# Shaping a nanobody for an MBF1-like protein

The target is a putative MBF1-like transcription factor from Frateuria aurantia: MYRPIESATQLGKIIRDQRKGHGLRQEDLASMIGVSHVSLAHIEQGRPSAKLGNLLELMSQLGLRLVIDVPAEERVLAAEP

The starting binder is a nanobody: QVQLVESGGGLVQAGGSLRLSCTASGRTSGIFRVAWFRQAPGKEREFLATVLWDNGKTYYMDSVKGRFTISRDKGKNTVYLQMDSLKPEDTAVYYCTASTLGSGLQLYWGQGTQVTVSS

Predicted starting complex, target first:
């Protein structure tokens, strides 16, 4: 199921819920992605300083996929001189 | 409706090796991650290692890194835990788990297999 993400807090809560669903403690998951337990706690709280690479690795470990809806580029109509 | 059965446990001398197997049956097509946990008497359950099903990427807790190796055989729906250089503190019931994606995340647990390491 795809869910819109409008804040770090929303994403952090999803990550926490998924981690718990895998039976993992914060320290387990932190060790798996090579970050401190505190850094993982901050990600789950939605703190704005989370490194993108850690977030992507974390999401991969939890089976989460990040999808970006890219607006279509508008075409400029050709005009004859 | 995934069933997991662990096997390969037993009694082994310190320094010895064992290979655990975990075979999945039922609706296994959604498995994306398998992990091993263990629990010693009077202690909390401990995460050990995990493998991602599609690319085989593995992770290990420091306590077992270098001694334990997790692997999977997708054709047999089986995950292995090779345990080398066993120590008495490795004595525990070992559980495999499988994470599946379907309409949502599901986590399945096996019944466990006893590993006993004598000094």
């Amino acid at each position: 199921m795809y869910r819109p993400i409008e804040s770090a807090t929303q994403l952090g809560k999803i990550i926490r819920d998924q981690r718990k669903g895998h039976g993992l403690r914060q320290e387990d998951l932190a060790s798996m992605i090579g970050v401190s337990h505190v850094s993982l706690a901050h990600i789950e709280q939605g703190r704005p300083s989370a490194k993108l690479g850690n977030l992507l690795e974390l999401m991969s470990q939890l089976g989460l996929r990040l999808v970006i809806d890219v607006p279509a580029e508008e075409r400029v109509l050709a005009a004859e001189p | 409706q995934v069933q997991l059965v662990e096997s390969g446990g037993g009694l082994v001398q310190a320094g010895g090796s064992l290979r655990l197997s975990c075979t999945a049956s039922g609706r296994t097509s959604g498995i994306f991650r398998v992990a091993w946990f263990r629990q010693a008497p009077g202690k909390e359950r401990e995460f050990l290692a995990t493998v991602l099903w599609d690319n085989g990427k593995t992770y290990y807790m420091d306590s077992v890194k270098g001694r334990f190796t997790i692997s999977r055989d997708k054709g047999k729906n089986t995950v292995y835990l090779q345990m080398d250089s066993l120590k008495p503190e490795d004595t525990a019931v070992y559980y495999c788990t499988a994470s599946t994606l379907g309409s949502g995340l599901q986590l399945y647990w096996g019944q466990g297999t006893q590993v006993t390491v004598s000094s």

The target site is mostly helical. It offers the ring of H22, hydrophobic side chains at L24, M32 and L62, and charges at R25, D28 and E57. The nanobody meets it with all three CDR loops and part of its framework. Both chains are numbered sequentially.

Nothing here is measured: every structure and outcome is a prediction. Each round makes substitutions in the template, the best design so far.

## Round 1: R33H, L52F, Y59E

In CDR1, R33 hydrogen-bonds to target H22. In CDR2, L52 grazes target S60 and Q61, while Y59 rests on target M32, E57 and Q61, hydrogen-bonding to E57. Predicted affinity decreases, so the template stays. The variant cannot be placed reliably, but a glutamate near target E57 may be repelled.

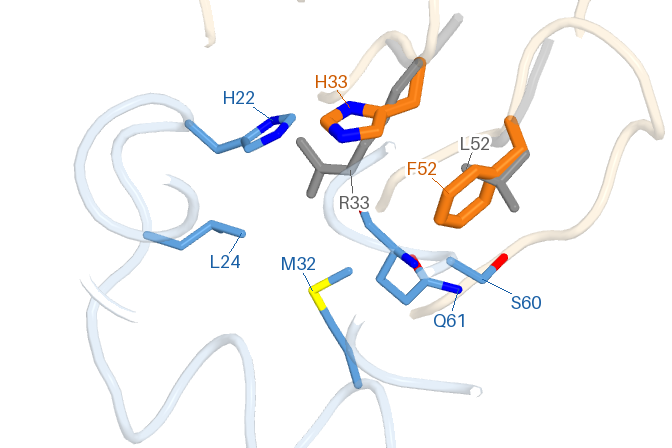
R33H and L52F overlaid near target H22 and Q61, with old side chains gray, new ones orange and target residues blue. The close-ups each come from a single predicted structure, whose polar contacts are dashed; the text counts only contacts that most of the models share.

## Round 2: Y59R, S99T

Arginine replaces the tyrosine beside target E57, and threonine replaces a CDR3 serine that hydrogen-bonds to target H22. The variant is predicted to perform worse than the template. Its pose is uncertain, and neither substitution can be singled out.

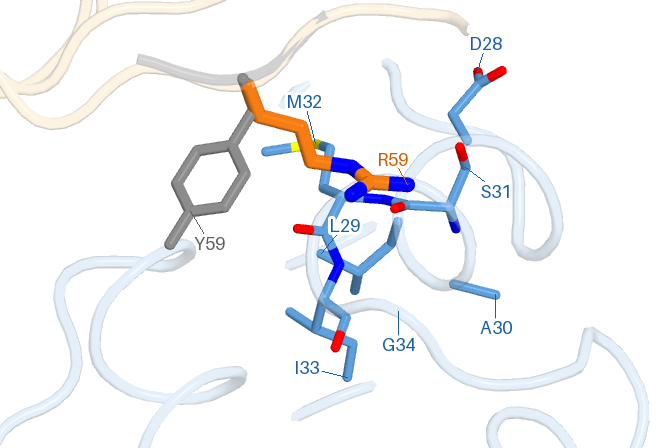
Y59R overlaid near target S31, M32 and I33.

## Round 3: L105I, L107T

Both CDR3 leucines lie against target H22, with L105 also reaching G21. The variant is predicted to bind less avidly than the template. No dependable contacts emerge, though two beta-branched residues might alter the loop's shape.

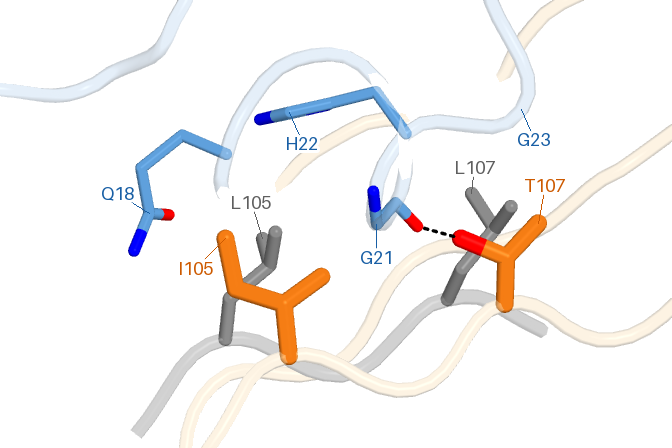
L105I and L107T beside target G21 and H22.

## Round 4: L105K, L107R

The same leucines around target H22 become long, positively charged residues. Computed affinity falls relative to the template. The binding geometry is unresolved, but burying charge against the histidine could be costly.

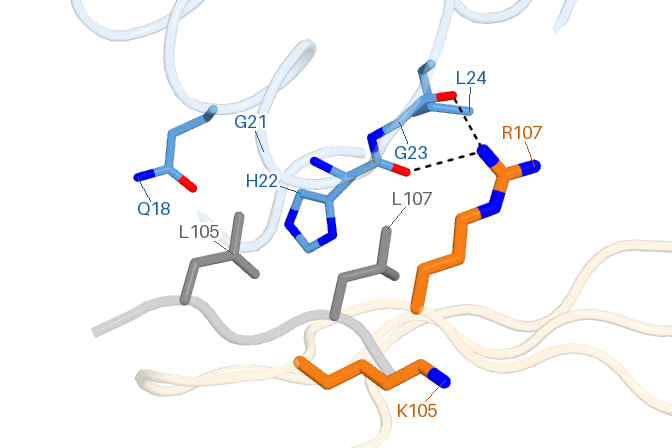
L105K and L107R near target Q18, G21 and H22.

## Round 5: F32Y, Y59A, L105Y

F32 in CDR1, which covers target H22, L62 and G63, gains a hydroxyl. Binder Y59 loses its ring by target M32, and L105 gains one by target G21. In the model, this variant fares worse than the template and finds no clear pose. Lost packing or crowding could be responsible.

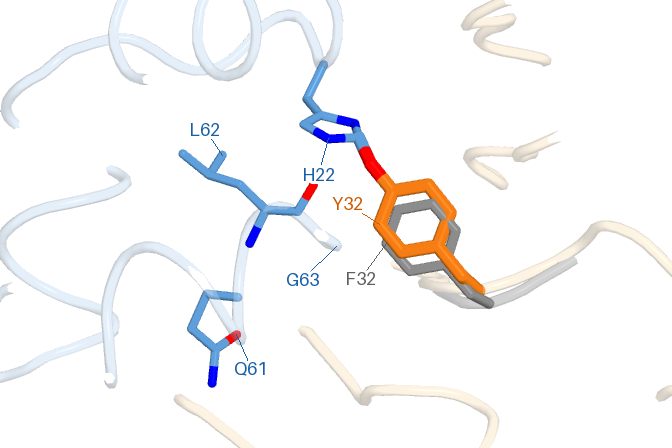
F32Y beside target H22, L62 and G63.

## Round 6: R33I, L107T

Both positions meet target H22, R33 through a hydrogen bond and L107 through packing. The variant is expected to bind less avidly, leaving the starting design as the template. Its contacts are uncertain, although isoleucine cannot supply arginine's side-chain hydrogen bond.

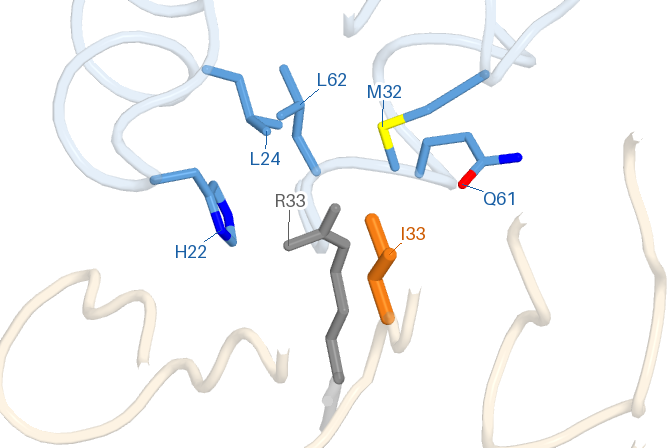
R33I near target H22, L24 and Q61.

## Round 7: Y59R, L107T

This round pairs arginine in place of the tyrosine on target M32 and E57 with threonine in place of the leucine on target H22. Predicted affinity increases greatly, and the variant becomes the template.

R59 hydrogen-bonds to the backbone of target M32 and I33 and lies against I33 and E57. T107 hydrogen-bonds to both the backbone and side chain of target H22. Framework contacts shift too: F37 replaces F47 on target D28, and E44 forms a salt bridge with target R25, despite sitting near the target's like-charged E27.

Each substitution has already lost ground with other partners, so the benefit seems to depend on the combination, perhaps because it anchors two separate parts of the site.

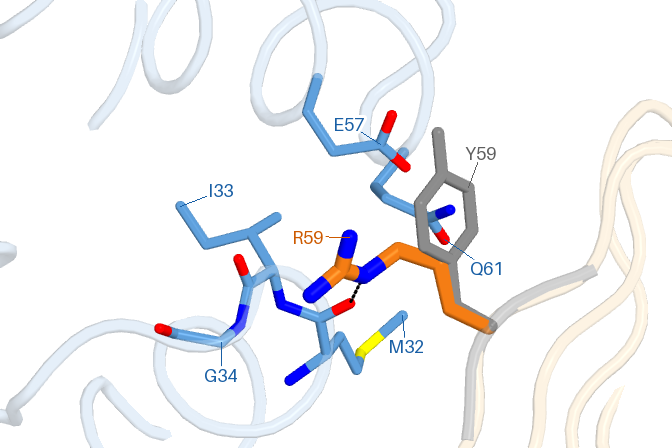
Y59R near target M32, I33 and E57, with the two binders superimposed.

## Round 8: G30N, F32H, N55D

Binder G30 and N55 make no steady target contact, whereas F32 sits against target H22, Q61, L62 and G63. The variant is predicted to perform far worse than the template.

H32 keeps only G63 from that patch and hydrogen-bonds to the target's S60 backbone, while CDR2 loses contacts with target E57, S60 and Q61. The smaller, more polar ring is a plausible cause, though it is not tested alone.

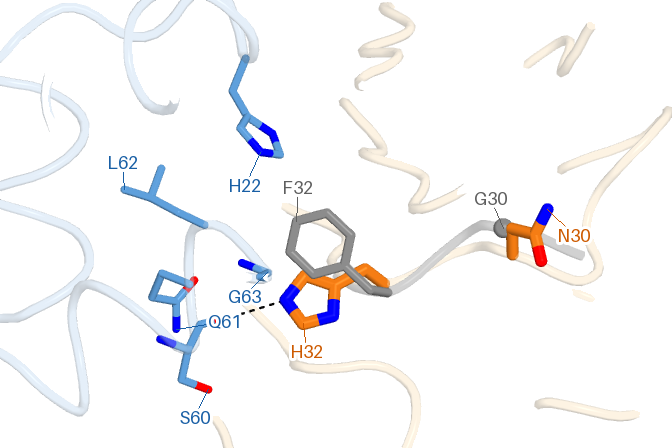
F32H and G30N, shown with target H22, S60 and G63.

## Round 9: S99T, L105I

In this template, S99 only brushes target H22, and L105 touches target Q18, G21 and H22. The variant is predicted to bind about as well as the template, which stays.

T99 now presses against H22, and I105 keeps leucine's partners. Binder R33 and T50 trade contacts with target Q61 for contacts with H22 and M32 respectively, so gains and losses may cancel.

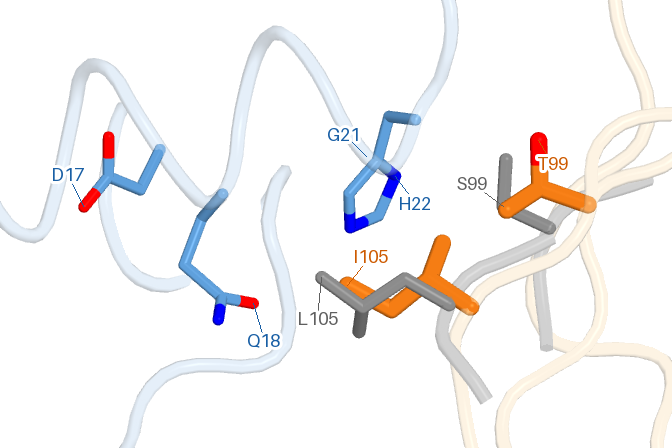
S99T and L105I near target Q18, G21 and H22.

## Round 10: G30N, S99T, L105I

The same pair beside target H22 returns, joined by a substitution at G30, a CDR1 residue with no steady target contact. Modelled affinity increases, and all three enter the template.

Contacts resemble those of round 9, with framework F47 also touching target D28. That comparison points to G30N, yet N30 makes no lasting contact itself. The interface does not explain the gain, though replacing a flexible glycine might steady the loop.

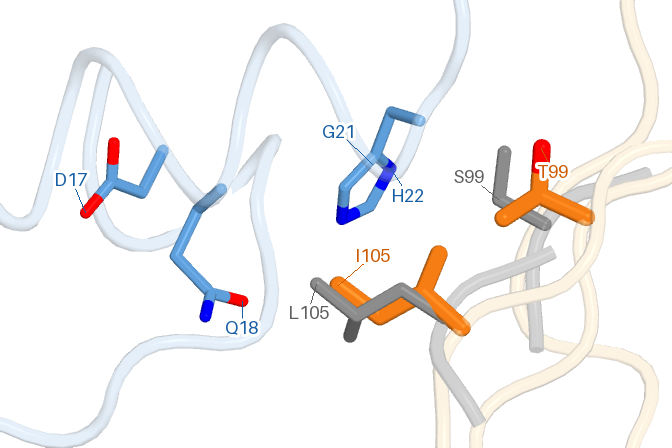
S99T and L105I alongside target Q18, G21 and H22.

## Round 11: I31L, L101F

I31 in CDR1 has no regular partner, and L101 in CDR3 skims target H22, L62 and G63. The variant is predicted to outperform the template, and both substitutions carry forward.

F101 settles against target H22 and G63, while L31 remains unengaged. The broad aromatic ring probably fills space that leucine leaves open, although an indirect contribution from I31L is possible.

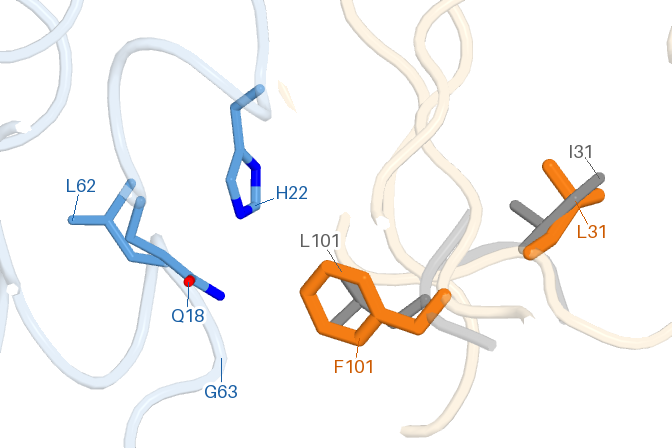
L101F and I31L, shown with target H22, L62 and G63.

## Round 12: R33Y, K57N

Binder R33 hydrogen-bonds to target H22 and the Q61 backbone, and K57 in CDR2 forms a salt bridge with target E57. The variant is expected to bind far less avidly than the template. It has no trustworthy pose, but removing both positive side chains plausibly disrupts those links.

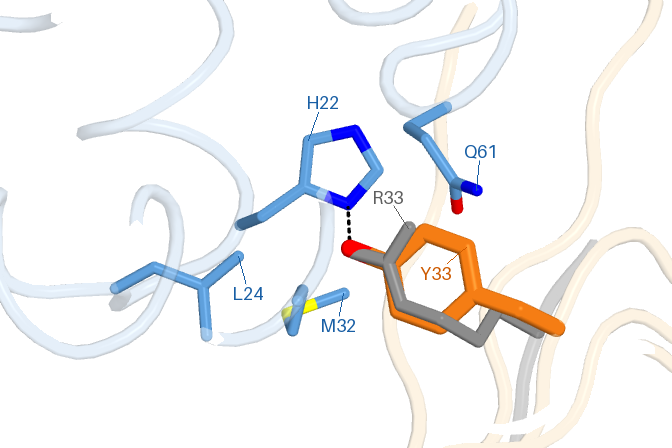
R33Y near target H22, M32 and Q61.

## Round 13: R59Y, F101L

Two positions revert to their starting residues. R59 holds the target's M32 and I33 backbone and by now forms a salt bridge with E57, while F101 covers target H22 and G63. Predicted affinity decreases, and the template stays.

Y59 hydrogen-bonds to target S31 instead and still touches M32, while L101 retains only target G63. Some framework contacts with target R25 and D28 also drop away. Losing the charge pair and some H22 packing may both matter.

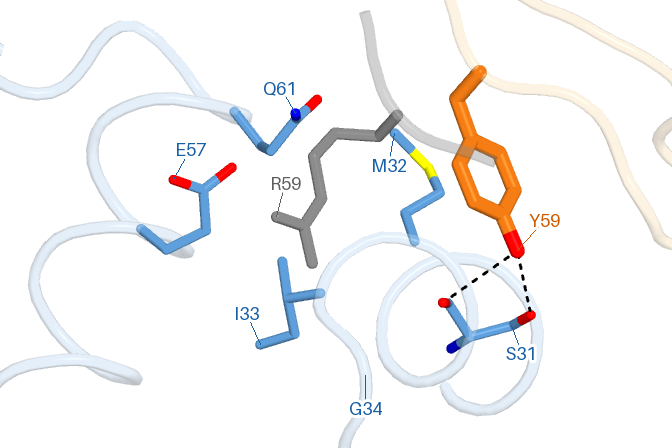
R59Y beside target S31, M32 and E57.

## Round 14: T50M, K57R, T107H

T50 in CDR2 touches target M32, K57 pairs with target E57, and T107 hydrogen-bonds to the target's H22 backbone. The variant is computed to perform far worse than the template. Its placement is unclear, but larger residues may not fit where the threonines sit.

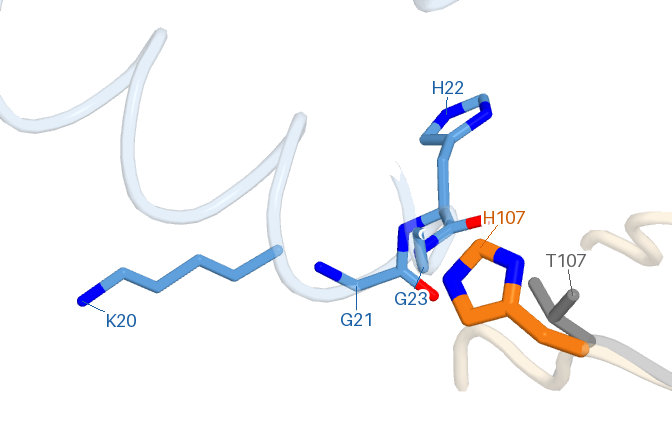
T107H overlaid near target G21, H22 and G23.

## Round 15: F32W, R59G

Tryptophan enlarges the ring on target H22 and L62, and glycine removes the side chain reaching target M32, I33 and E57. The variant is expected to bind much less avidly than the template. Without a credible pose, crowding and the loss of arginine's bonds both remain possible explanations.

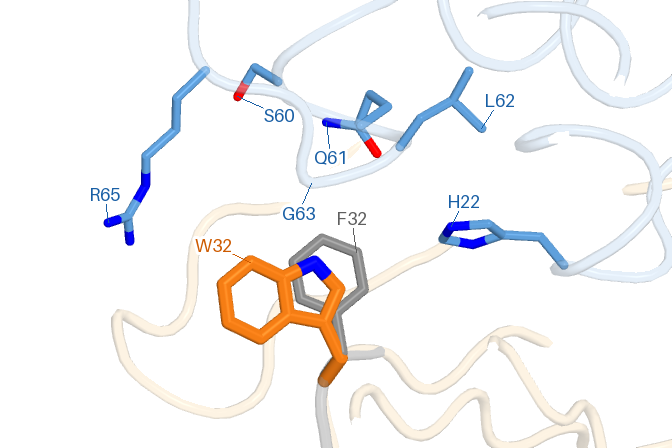
F32W overlaid near target H22, L62 and G63.

## Round 16: F32H, R59Y, F101L

The reversions of round 13, by target M32 and H22, return with histidine replacing the phenylalanine on target H22 and Q61 through G63. Predicted affinity falls sharply against the template, and no reliable pose emerges. Only F32H separates this from the milder loss in round 13, suggesting that the patch prefers a nonpolar ring.

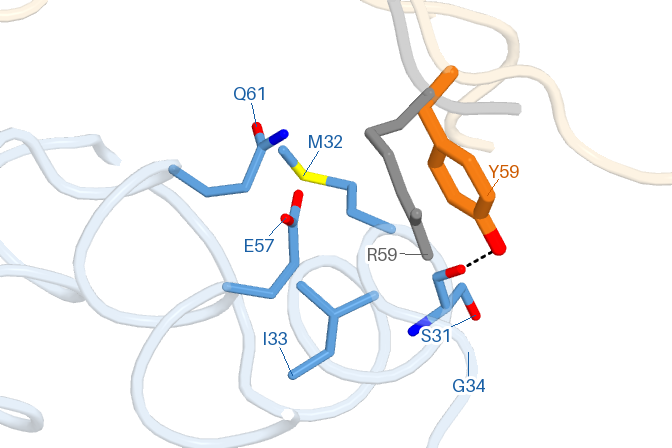
R59Y near target M32, I33 and E57.

## Round 17: R33Q, L52V

Shorter side chains replace R33, which bridges target H22 and Q61, and L52, which grazes target S60 and Q61. The variant is predicted to perform far worse than the template. Its contacts are unresolved, though glutamine may lack the reach to make arginine's bridge.

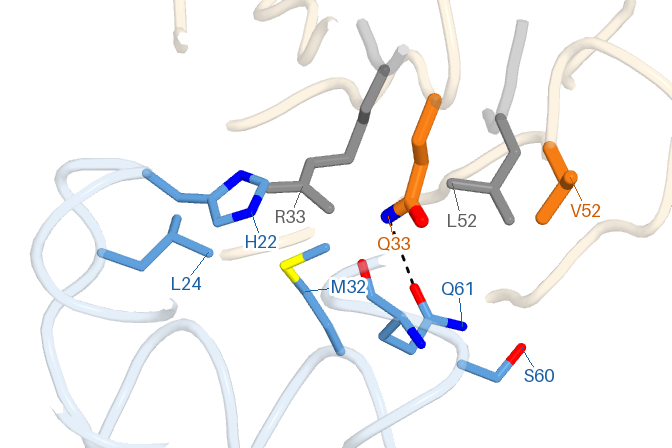
R33Q and L52V near target H22, S60 and Q61.

## The final design

The best design comes from round 11 and carries G30N, I31L, Y59R, S99T, L101F, L105I and L107T. Its interface is confidently modelled, and it is predicted to bind far better than the start.

Its sequence is: QVQLVESGGGLVQAGGSLRLSCTASGRTSNLFRVAWFRQAPGKEREFLATVLWDNGKTRYMDSVKGRFTISRDKGKNTVYLQMDSLKPEDTAVYYCTATTFGSGIQTYWGQGTQVTVSS

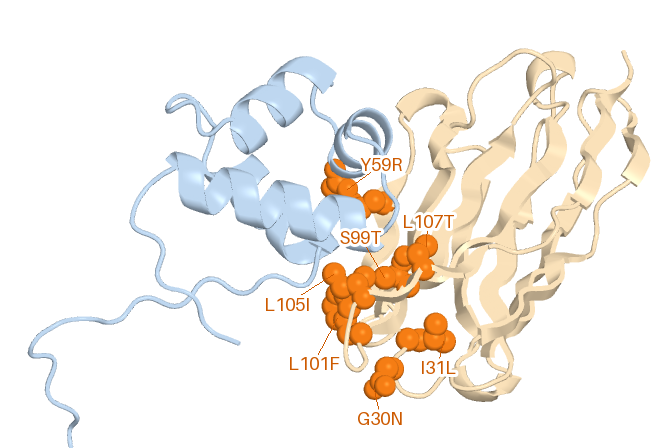
The final complex, with the target pale blue, the binder pale orange and substituted side chains as orange spheres.

## What this target wants

The predictions favor surrounding target H22 with both packing and hydrogen bonds. On the binder, that means phenylalanines at 32 and 101, arginine at 33, a small residue such as threonine at 99, isoleucine or leucine at 105, and threonine at 107 to reach the target backbone.

Across the site, they favor R59, in combination with T107, to hold the target's M32 and I33 backbone and join K57 against target E57. Compact T50 and framework F47 cover target M32, while framework F37, E44 and R45 engage target R25 and D28. Asparagine at binder position 30 appears to help indirectly.

The clearest thing to avoid is histidine at binder position 32. Designs that enlarge F32, replace R33, remove R59, or put bulky or charged residues at 105 and 107 are also predicted to bind less well, though each of those changes comes with others that may share the blame.